Scientist: The target is a short-chain dehydrogenase from an unclassified Mesorhizobium, possibly one domain of it: MTDPEKKSVVVTGAAGGMGQAICKKFVANGYFFIAGDANAARLIDSIGELNRSGQNAVAKPGDLRSKAYCEDLIDEAIGLTRAAGRPG

The starting binder is this nanobody: QVQLVESGGGSVQAGGSLRLSCAASGVFSRFSLIGWFRQAPGKQREFVAAIMRDGKNAYYADSVKGRFTITRDNAKNTMYLQMDSLKPEDTAVYYCNAQSTSRYGYPYSYWGQGTQVTVSS

A model of the two together, with the target as the first chain:
Amino acid sequence: MTDPEKKSVVVTGAAGGMGQAICKKFVANGYFFIAGDANAARLIDSIGELNRSGQNAVAKPGDLRSKAYCEDLIDEAIGLTRAAGRPG
Amino acid sequence: QVQLVESGGGSVQAGGSLRLSCAASGVFSRFSLIGWFRQAPGKQREFVAAIMRDGKNAYYADSVKGRFTITRDNAKNTMYLQMDSLKPEDTAVYYCNAQSTSRYGYPYSYWGQGTQVTVSS
């Protein structure tokens, strides 16, 4: 069940050791998050394990040096907030 | 609402090949990332391969690189995993997974029921 007041976050470096710990904590606390990392295979593997229900996260691989990727990452997180808060 | 159905699993001897398919009941092209995970008895579900919406960016677990090839056909709402040079350690239930973008709402991720692959030495 989605809580309409829950906030979404962006976690960069999500496939790294610290990033995985952060994502695990967000899952444990019911946050919705977009997980970004340039190491696509490691990112997809870790998020798949954490997000078995399909309700907490979206894995979005890419290079943080790309302006388009960074903008898309933020736009996706904003969309999660809107979807959780209000359908029209 | 969206259903993912795997097919093509079975038993083969080591060195053999199988081709898995995952068909979706919904509009497949809205899934930004689709792929395969697998789970052997007593192990955690692990990533195998994934492919982006554009069909050009594919990612593989190190254990399968060079042996497995993922493709997607958005028009047919189907993705494929070609598995060559199969090894006993590839034995697992293989699950199709699809992630939607936030613009399509919940759930953000869908899983199939799984198809068994067994590789005998």
């Amino acid at each position: 069940m989605t809580d309409p007041e829950k906030k979404s976050v962006v976690v960069t470096g999500a496939a790294g050791g610290m990033g995985q710990a952060i994502c695990k904590k967000f899952v444990a606390n019911g946050y919705f998050f977009i997980a970004g990392d340039a190491n696509a295979a490691r990112l997809i593997d870790s998020i798949g394990e954490l997000n078995r229900s399909g309700q907490n996260a979206v894995a979005k691989p890419g290079d943080l040096r790309s302006k388009a990727y960074c903008e898309d990452l933020i736009d996706e997180a904003i969309g999660l907030t809107r979807a959780a808060g209000r359908p029209g | 609402q969206v259903q993912l159905v795997e097919s093509g699993g079975g038993s083969v001897q080591a060195g053999g090949s199988l081709r898995l398919s995952c068909a979706a009941s919904g509009v497949f092209s809205r899934f930004s990332l689709i792929g395969w995970f697998r789970q052997a008895p007593g192990k955690q579900r692990e990533f195998v391969a994934a492919i982006m919406r554009d069909g050009k960016n594919a990612y593989y677990a190190d254990s399968v690189k060079g042996r497995f090839t993922i493709t997607r056909d958005n028009a047919k709402n189907t993705m494929y995993l070609q598995m060559d040079s199969l090894k006993p350690e590839d034995t697992a239930v293989y699950y199709c997974n699809a992630q939607s973008t936030s613009r399509y709402g919940y759930p953000y991720s869908y899983w199939g029921q799984g198809t068994q692959v067994t590789v005998s030495s």

Colleague: All structures and outcomes here come from computation, not experiment.

Scientist: Binder T101 grazes target E76, while S102 hydrogen-bonds to E76 and rests against target G79 and L80. T101R/S102R: good idea or bad idea for binding?

Colleague: Bad idea; predicted binding drops sharply. No reliable pose emerges. Two arginines may be too bulky here, despite the acidic E76.

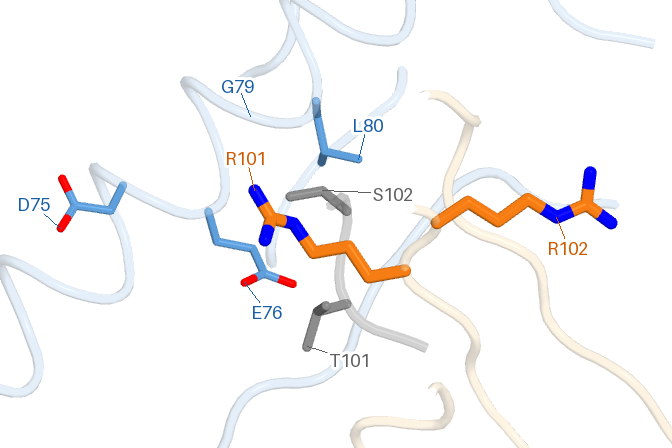
T101R/S102R near target E76, G79 and L80, with old side chains gray, new ones orange and target residues blue. The close-ups each come from a single predicted structure, whose polar contacts are dashed; the description keeps to bonds found in a majority of the models.

Scientist: Binder P107 and S109 both brush target G54, and S109 also target N51. Does P107Y/S109K improve binding?

Colleague: No, predicted binding is much worse. The binder's placement is uncertain, so contacts can't say why.

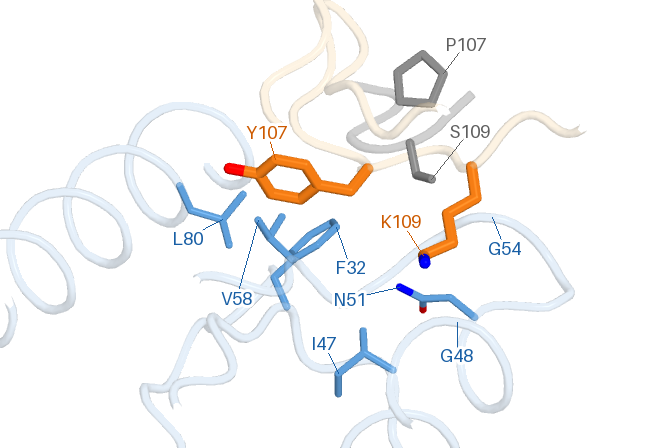
P107Y/S109K near target N51, G54 and V58.

Scientist: Binder Q99 lies against target V58 and A59, hydrogen-bonding to the latter's backbone, and Y106 meets target F32 and Q55. What is the expected outcome of Q99E/Y106G/S109A?

Colleague: Probably greatly diminished binding, with no dependable pose. Glutamate lacks glutamine's hydrogen-bond donor, which may contribute.

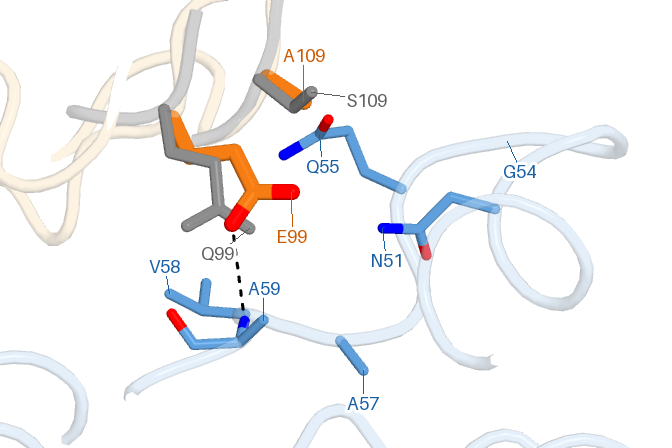
Q99E/S109A near target N51, V58 and A59.

Scientist: Binder L33, in CDR1, sits against target I44. Would L33R/S109V likely compromise the hold?

Colleague: Yes, severely, in the prediction. No convincing complex forms, perhaps because a charged arginine suits the hydrophobic I44 poorly.

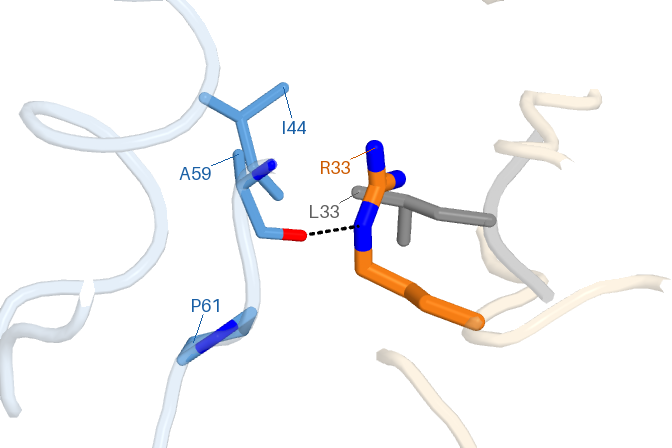
L33R near target I44, A59 and P61.

Scientist: Binder Y108 contacts target V58 and L80 and shares a backbone hydrogen bond with target G54. Is L33I/Y106H/Y108F a good idea or a bad one?

Colleague: A bad one; modelled binding drops. The substitutions are fairly conservative, but without a trustworthy pose the cause is unclear.

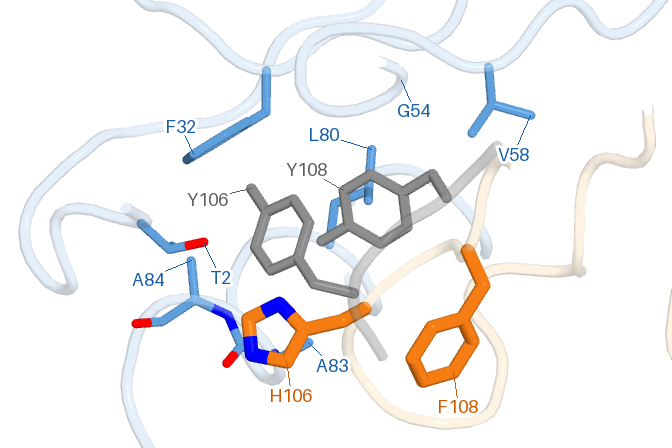
Y106H/Y108F laid onto the earlier design's pose, near target F32, V58 and L80.

Scientist: Binder Y59, in CDR2, covers target A40, I44 and P61. Does Y59T/S102N/Y108W improve binding?

Colleague: No, it is predicted to bind worse, and its pose is unresolved. Threonine may be too small for that patch, though the other substitutions could matter too.

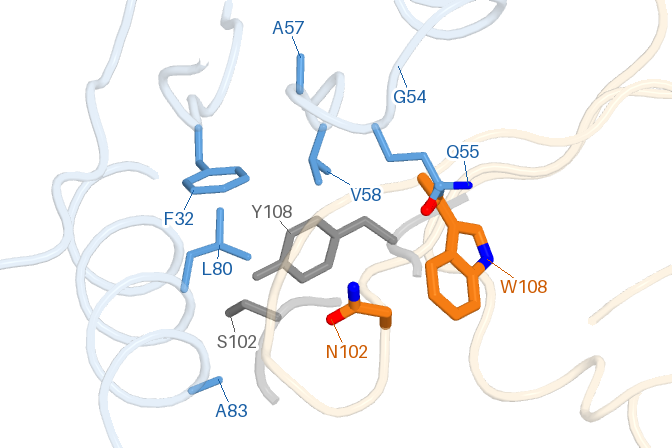
S102N/Y108W near target F32, V58 and L80.

Scientist: Binder M52 has no lasting target contact, unlike Y108. What should we expect from M52E/Y108K?

Colleague: Probably improved binding, making this the running best. E52 brushes target P61, and K108 trades the tyrosine's contacts for target Q55. Binder P107 gains target L80, while Q99 loses packing against target A59 and Y106 against Q55. CDR3 may settle more comfortably, but neither substitution can be credited alone.

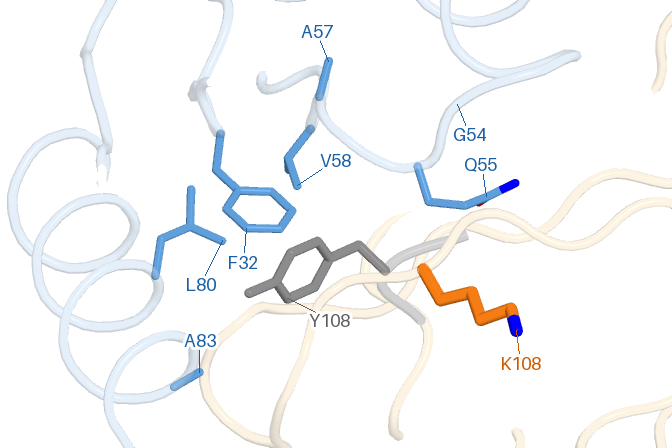
Y108K near target G54, Q55, V58 and L80.

Scientist: With M52E/Y108K retained, binder A50 just reaches target I44, and E52 target P61. Would A50F/E52L compromise the hold?

Colleague: Yes, the predicted hold is far weaker, with no credible pose. Phenylalanine might crowd the existing packing around I44.

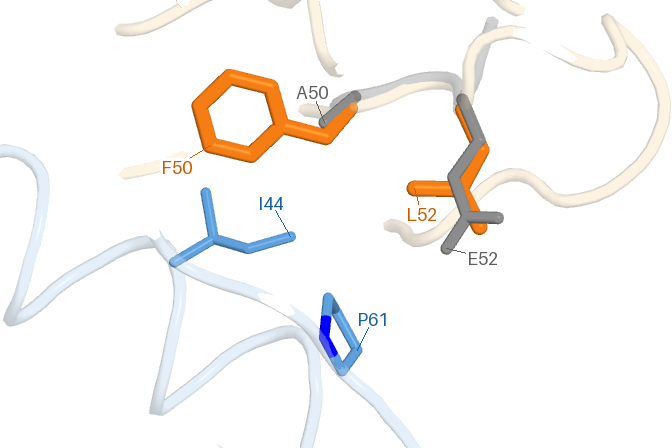
A50F/E52L laid onto the earlier design's pose, near target I44 and P61.

Scientist: Binder L33 meets target I44, S100 grazes target V58, and S102 hydrogen-bonds to target E76 and L80. L33I/S100D/S102G: good or bad for binding?

Colleague: Bad; computed binding falls. I33 adds target P61 and D100 still grazes V58, but G102 has no steady contact and binder Q99 loses V58. Losing the serine's hydrogen bonds is a plausible cause.

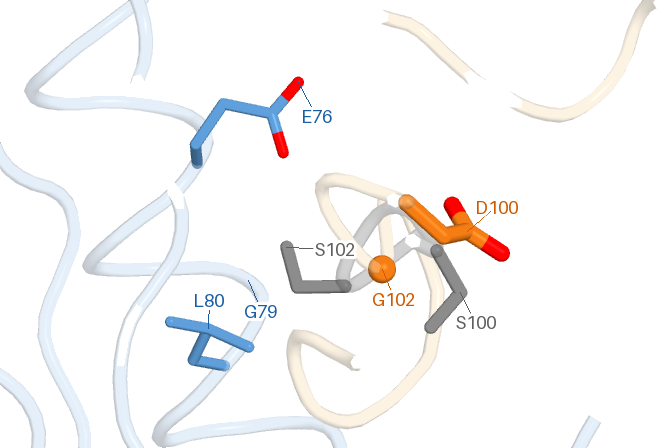
S100D/S102G near target E76, G79 and L80.

Scientist: Binder Q99 still bonds to target A59, Y106 touches target F32, and P107 rests on target V58 and L80. Does Q99E/Y106G/P107I improve binding?

Colleague: No, modelled binding is far worse, and no pose is reliable. Q99E/Y106G has now featured in two large losses, though neither separates the pair.

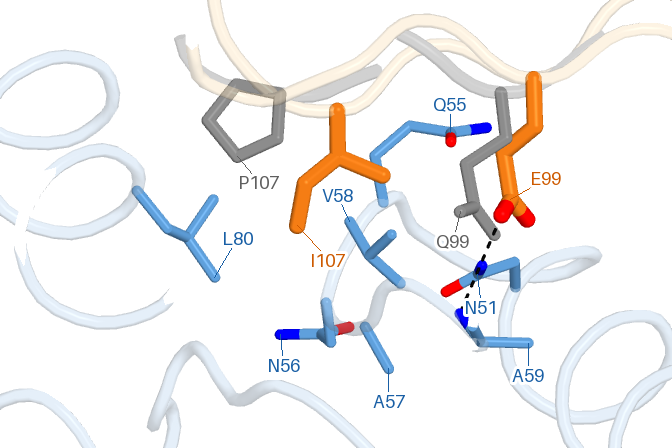
Q99E/P107I near target V58, A59 and L80.

Scientist: Binder T101 now hydrogen-bonds to target E76. S109 touches target N51 and bonds through its backbone to target Q55. What is the expected outcome of T101S/S109V?

Colleague: Probably greatly improved binding, so both join the running best. Those contacts persist, and V109 adds packing against Q55. Binder Q99 regains packing with target A59, R103 forms a salt bridge with target D72, and Y106 reaches target L80. Valine favors an extended backbone and may steady the loop, though T101S could share the credit.

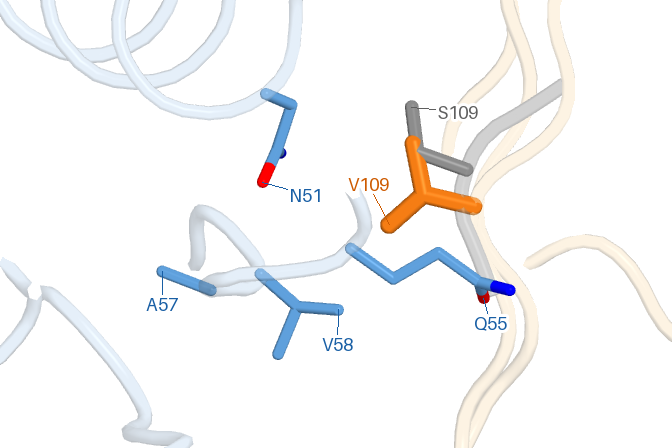
S109V near target N51 and Q55.

Scientist: Binder S100 skims target V58, and P107 sits against target F32 and L80. Would S100M/P107V likely compromise the hold?

Colleague: Yes, the hold is expected to loosen. M100 finds no steady partner, while V107 lies along target Q55 through V58. Binder S102 loses its backbone bond to target E76 and packing with target G79, and Y106 loses L80. Those losses may outweigh the valine's gains.

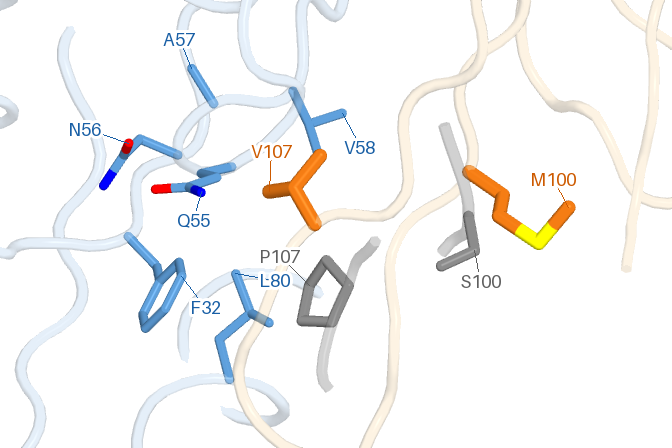
S100M/P107V near target F32, Q55, V58 and L80.

Scientist: Binder S102 bonds to target E76, and P107 meets target F32 and L80. Good idea or bad idea: S102N/P107T?

Colleague: Bad idea; predicted affinity declines. N102 makes no stable contact, T107 touches target F32 and V58, and binder Y106 loses F32 and L80. Asparagine may not fit the serine's hydrogen-bond geometry.

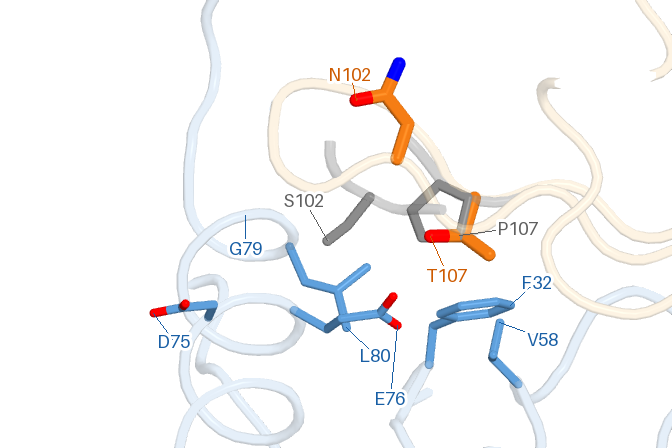
S102N/P107T near target F32, V58 and E76.

Scientist: Binder A50 lightly touches target I44, and R103 pairs with target D72. Does A50M/R103Y improve binding?

Colleague: No, computed binding is much worse, with no settled pose. Tyrosine cannot keep the salt bridge, and extra bulk at position 50 is again a suspect.

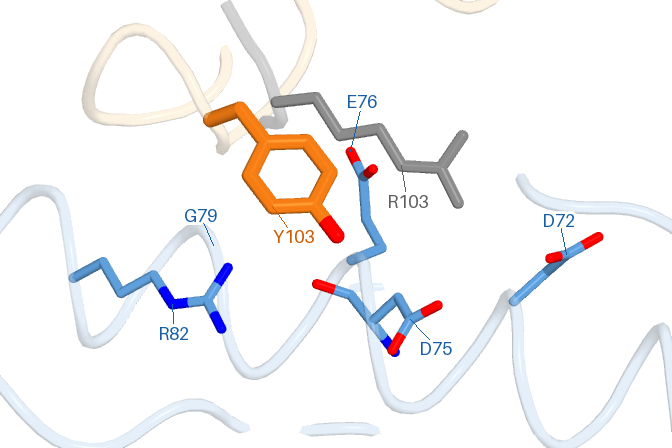
R103Y near target D72, E76 and R82.

Scientist: Binder Y106 lies against target F32, L80, A83 and A84, with P107 also on F32 and L80 and S100 skimming target V58. What is expected of S100M/Y106G/P107V?

Colleague: Probably improved binding, and all three enter the running best. M100 only grazes V58, G106 bonds backbone to backbone with target G79, and V107 spans target F32 and Q55 through V58. Binder R103 gains a backbone bond to target R82, although S102 loses its packing. Since S100M/P107V alone fares worse on the same parent, Y106G makes the difference here. Glycine probably lets the loop approach the target helix while accommodating the valine.

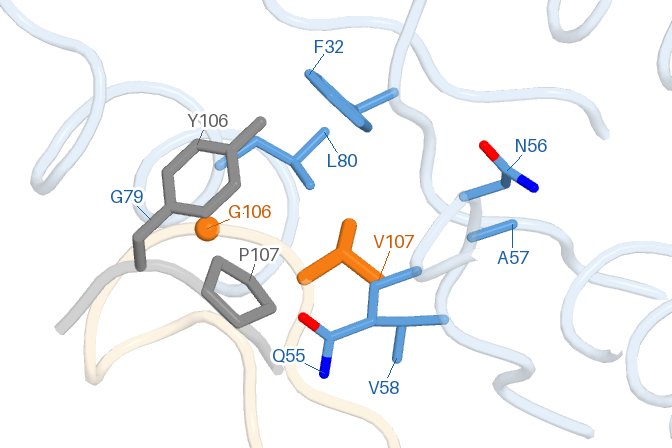
Y106G/P107V near target F32, V58 and G79.

Scientist: Binder G106 has that bond to target G79, and Y110 brushes target Q55. Would G106K/Y110D compromise the hold?

Colleague: Yes, the modelled hold weakens greatly, and the pose shifts. K106 instead touches target F32 and bonds to target N56, while D110 has no steady contact. Binder S101 and R103 lose their bonds to target E76 and R82. This loop arrangement may leave no room for lysine.

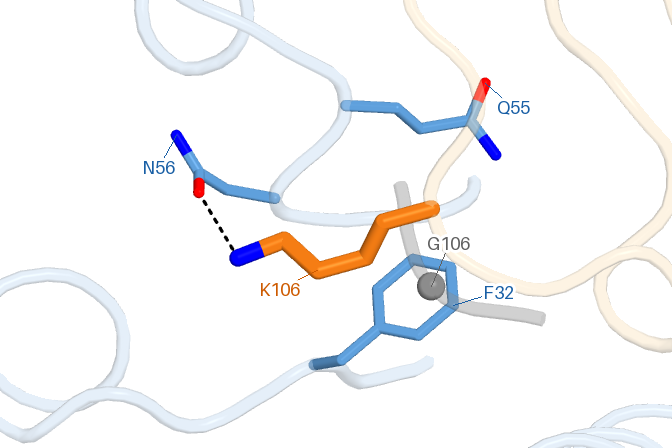
G106K near target F32, Q55 and N56, with the old binder laid onto the new pose.

Scientist: Binder Q99 bonds to target A59, Y104 grazes target R82, and V107 covers target F32 and Q55 through V58. Q99D/Y104L/V107L: good idea or bad?

Colleague: Bad; predicted binding falls steeply, leaving no clear pose. Every variant with an acid at 99 has fared very poorly, suggesting the amide matters, though it never changes alone.

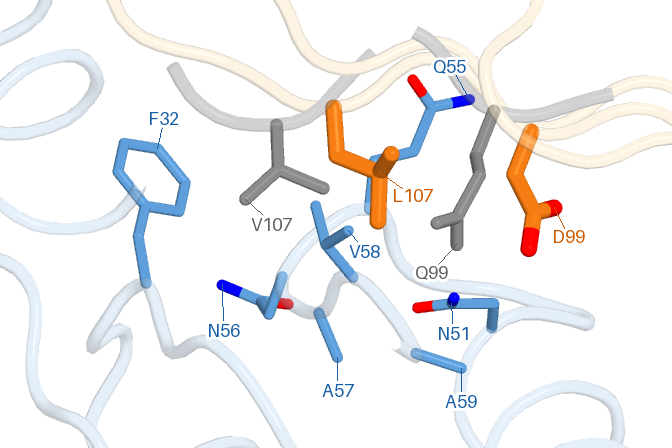
Q99D/V107L near target F32, V58 and A59.

Scientist: Binder Y59 covers target A40, I44 and P61, and S102 bonds to target E76 through both backbone and side chain. Does Y59K/S102A improve binding?

Colleague: No, it makes predicted binding far worse. K59 keeps only A40. A102 retains the backbone bond and touches target E76 and L80, but the hydroxyl's bonds are gone. Losing either the ring or the hydroxyl could be responsible.

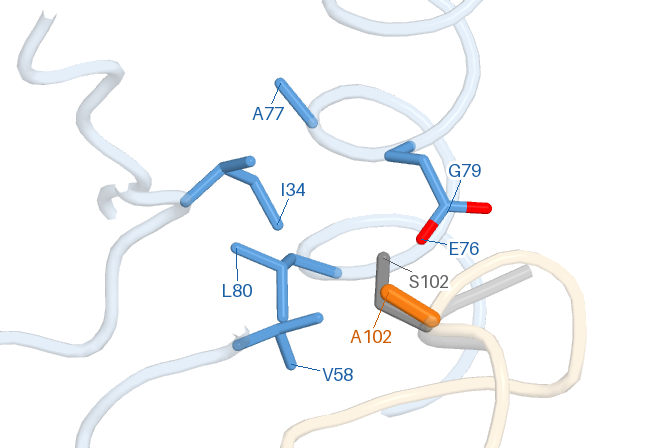
S102A near target E76, G79 and L80.

Scientist: Which design is best overall?

Colleague: The one carrying M52E/S100M/T101S/Y106G/P107V/Y108K/S109V. It has a confidently modelled interface and is predicted to bind far better than the start: QVQLVESGGGSVQAGGSLRLSCAASGVFSRFSLIGWFRQAPGKQREFVAAIERDGKNAYYADSVKGRFTITRDNAKNTMYLQMDSLKPEDTAVYYCNAQMSSRYGGVKVYWGQGTQVTVSS

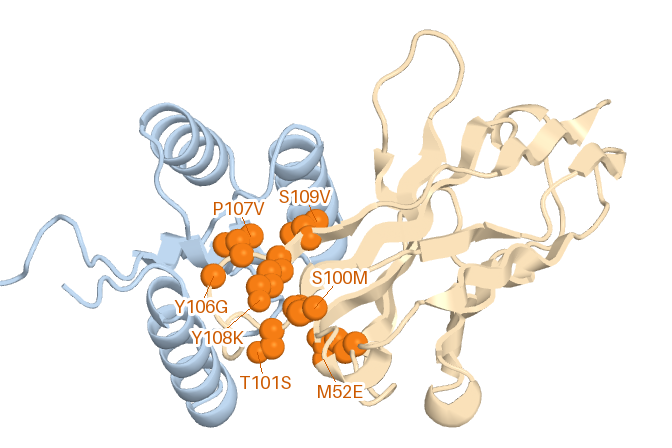
The final complex, with the target pale blue, the binder pale orange and side chains that differ from the start as orange spheres.

Scientist: What does this target want from a binder?

Colleague: The predictions favor hydrophobic and aromatic cover around target I44, from binder L33, F37, F47 and Y59. In CDR3, they favor glutamine at 99 for the backbone of target A59, small hydroxyl side chains at 101 and 102 for target E76, and valine at 109 against target N51 and Q55. Valine at 107 is favored when paired with glycine at 106.

They disfavor variants with acids at 99, bulk at 50, positive charge at 33, 59 or 106, or a replacement for S102. Those substitutions all come alongside others, so each warning is an inference.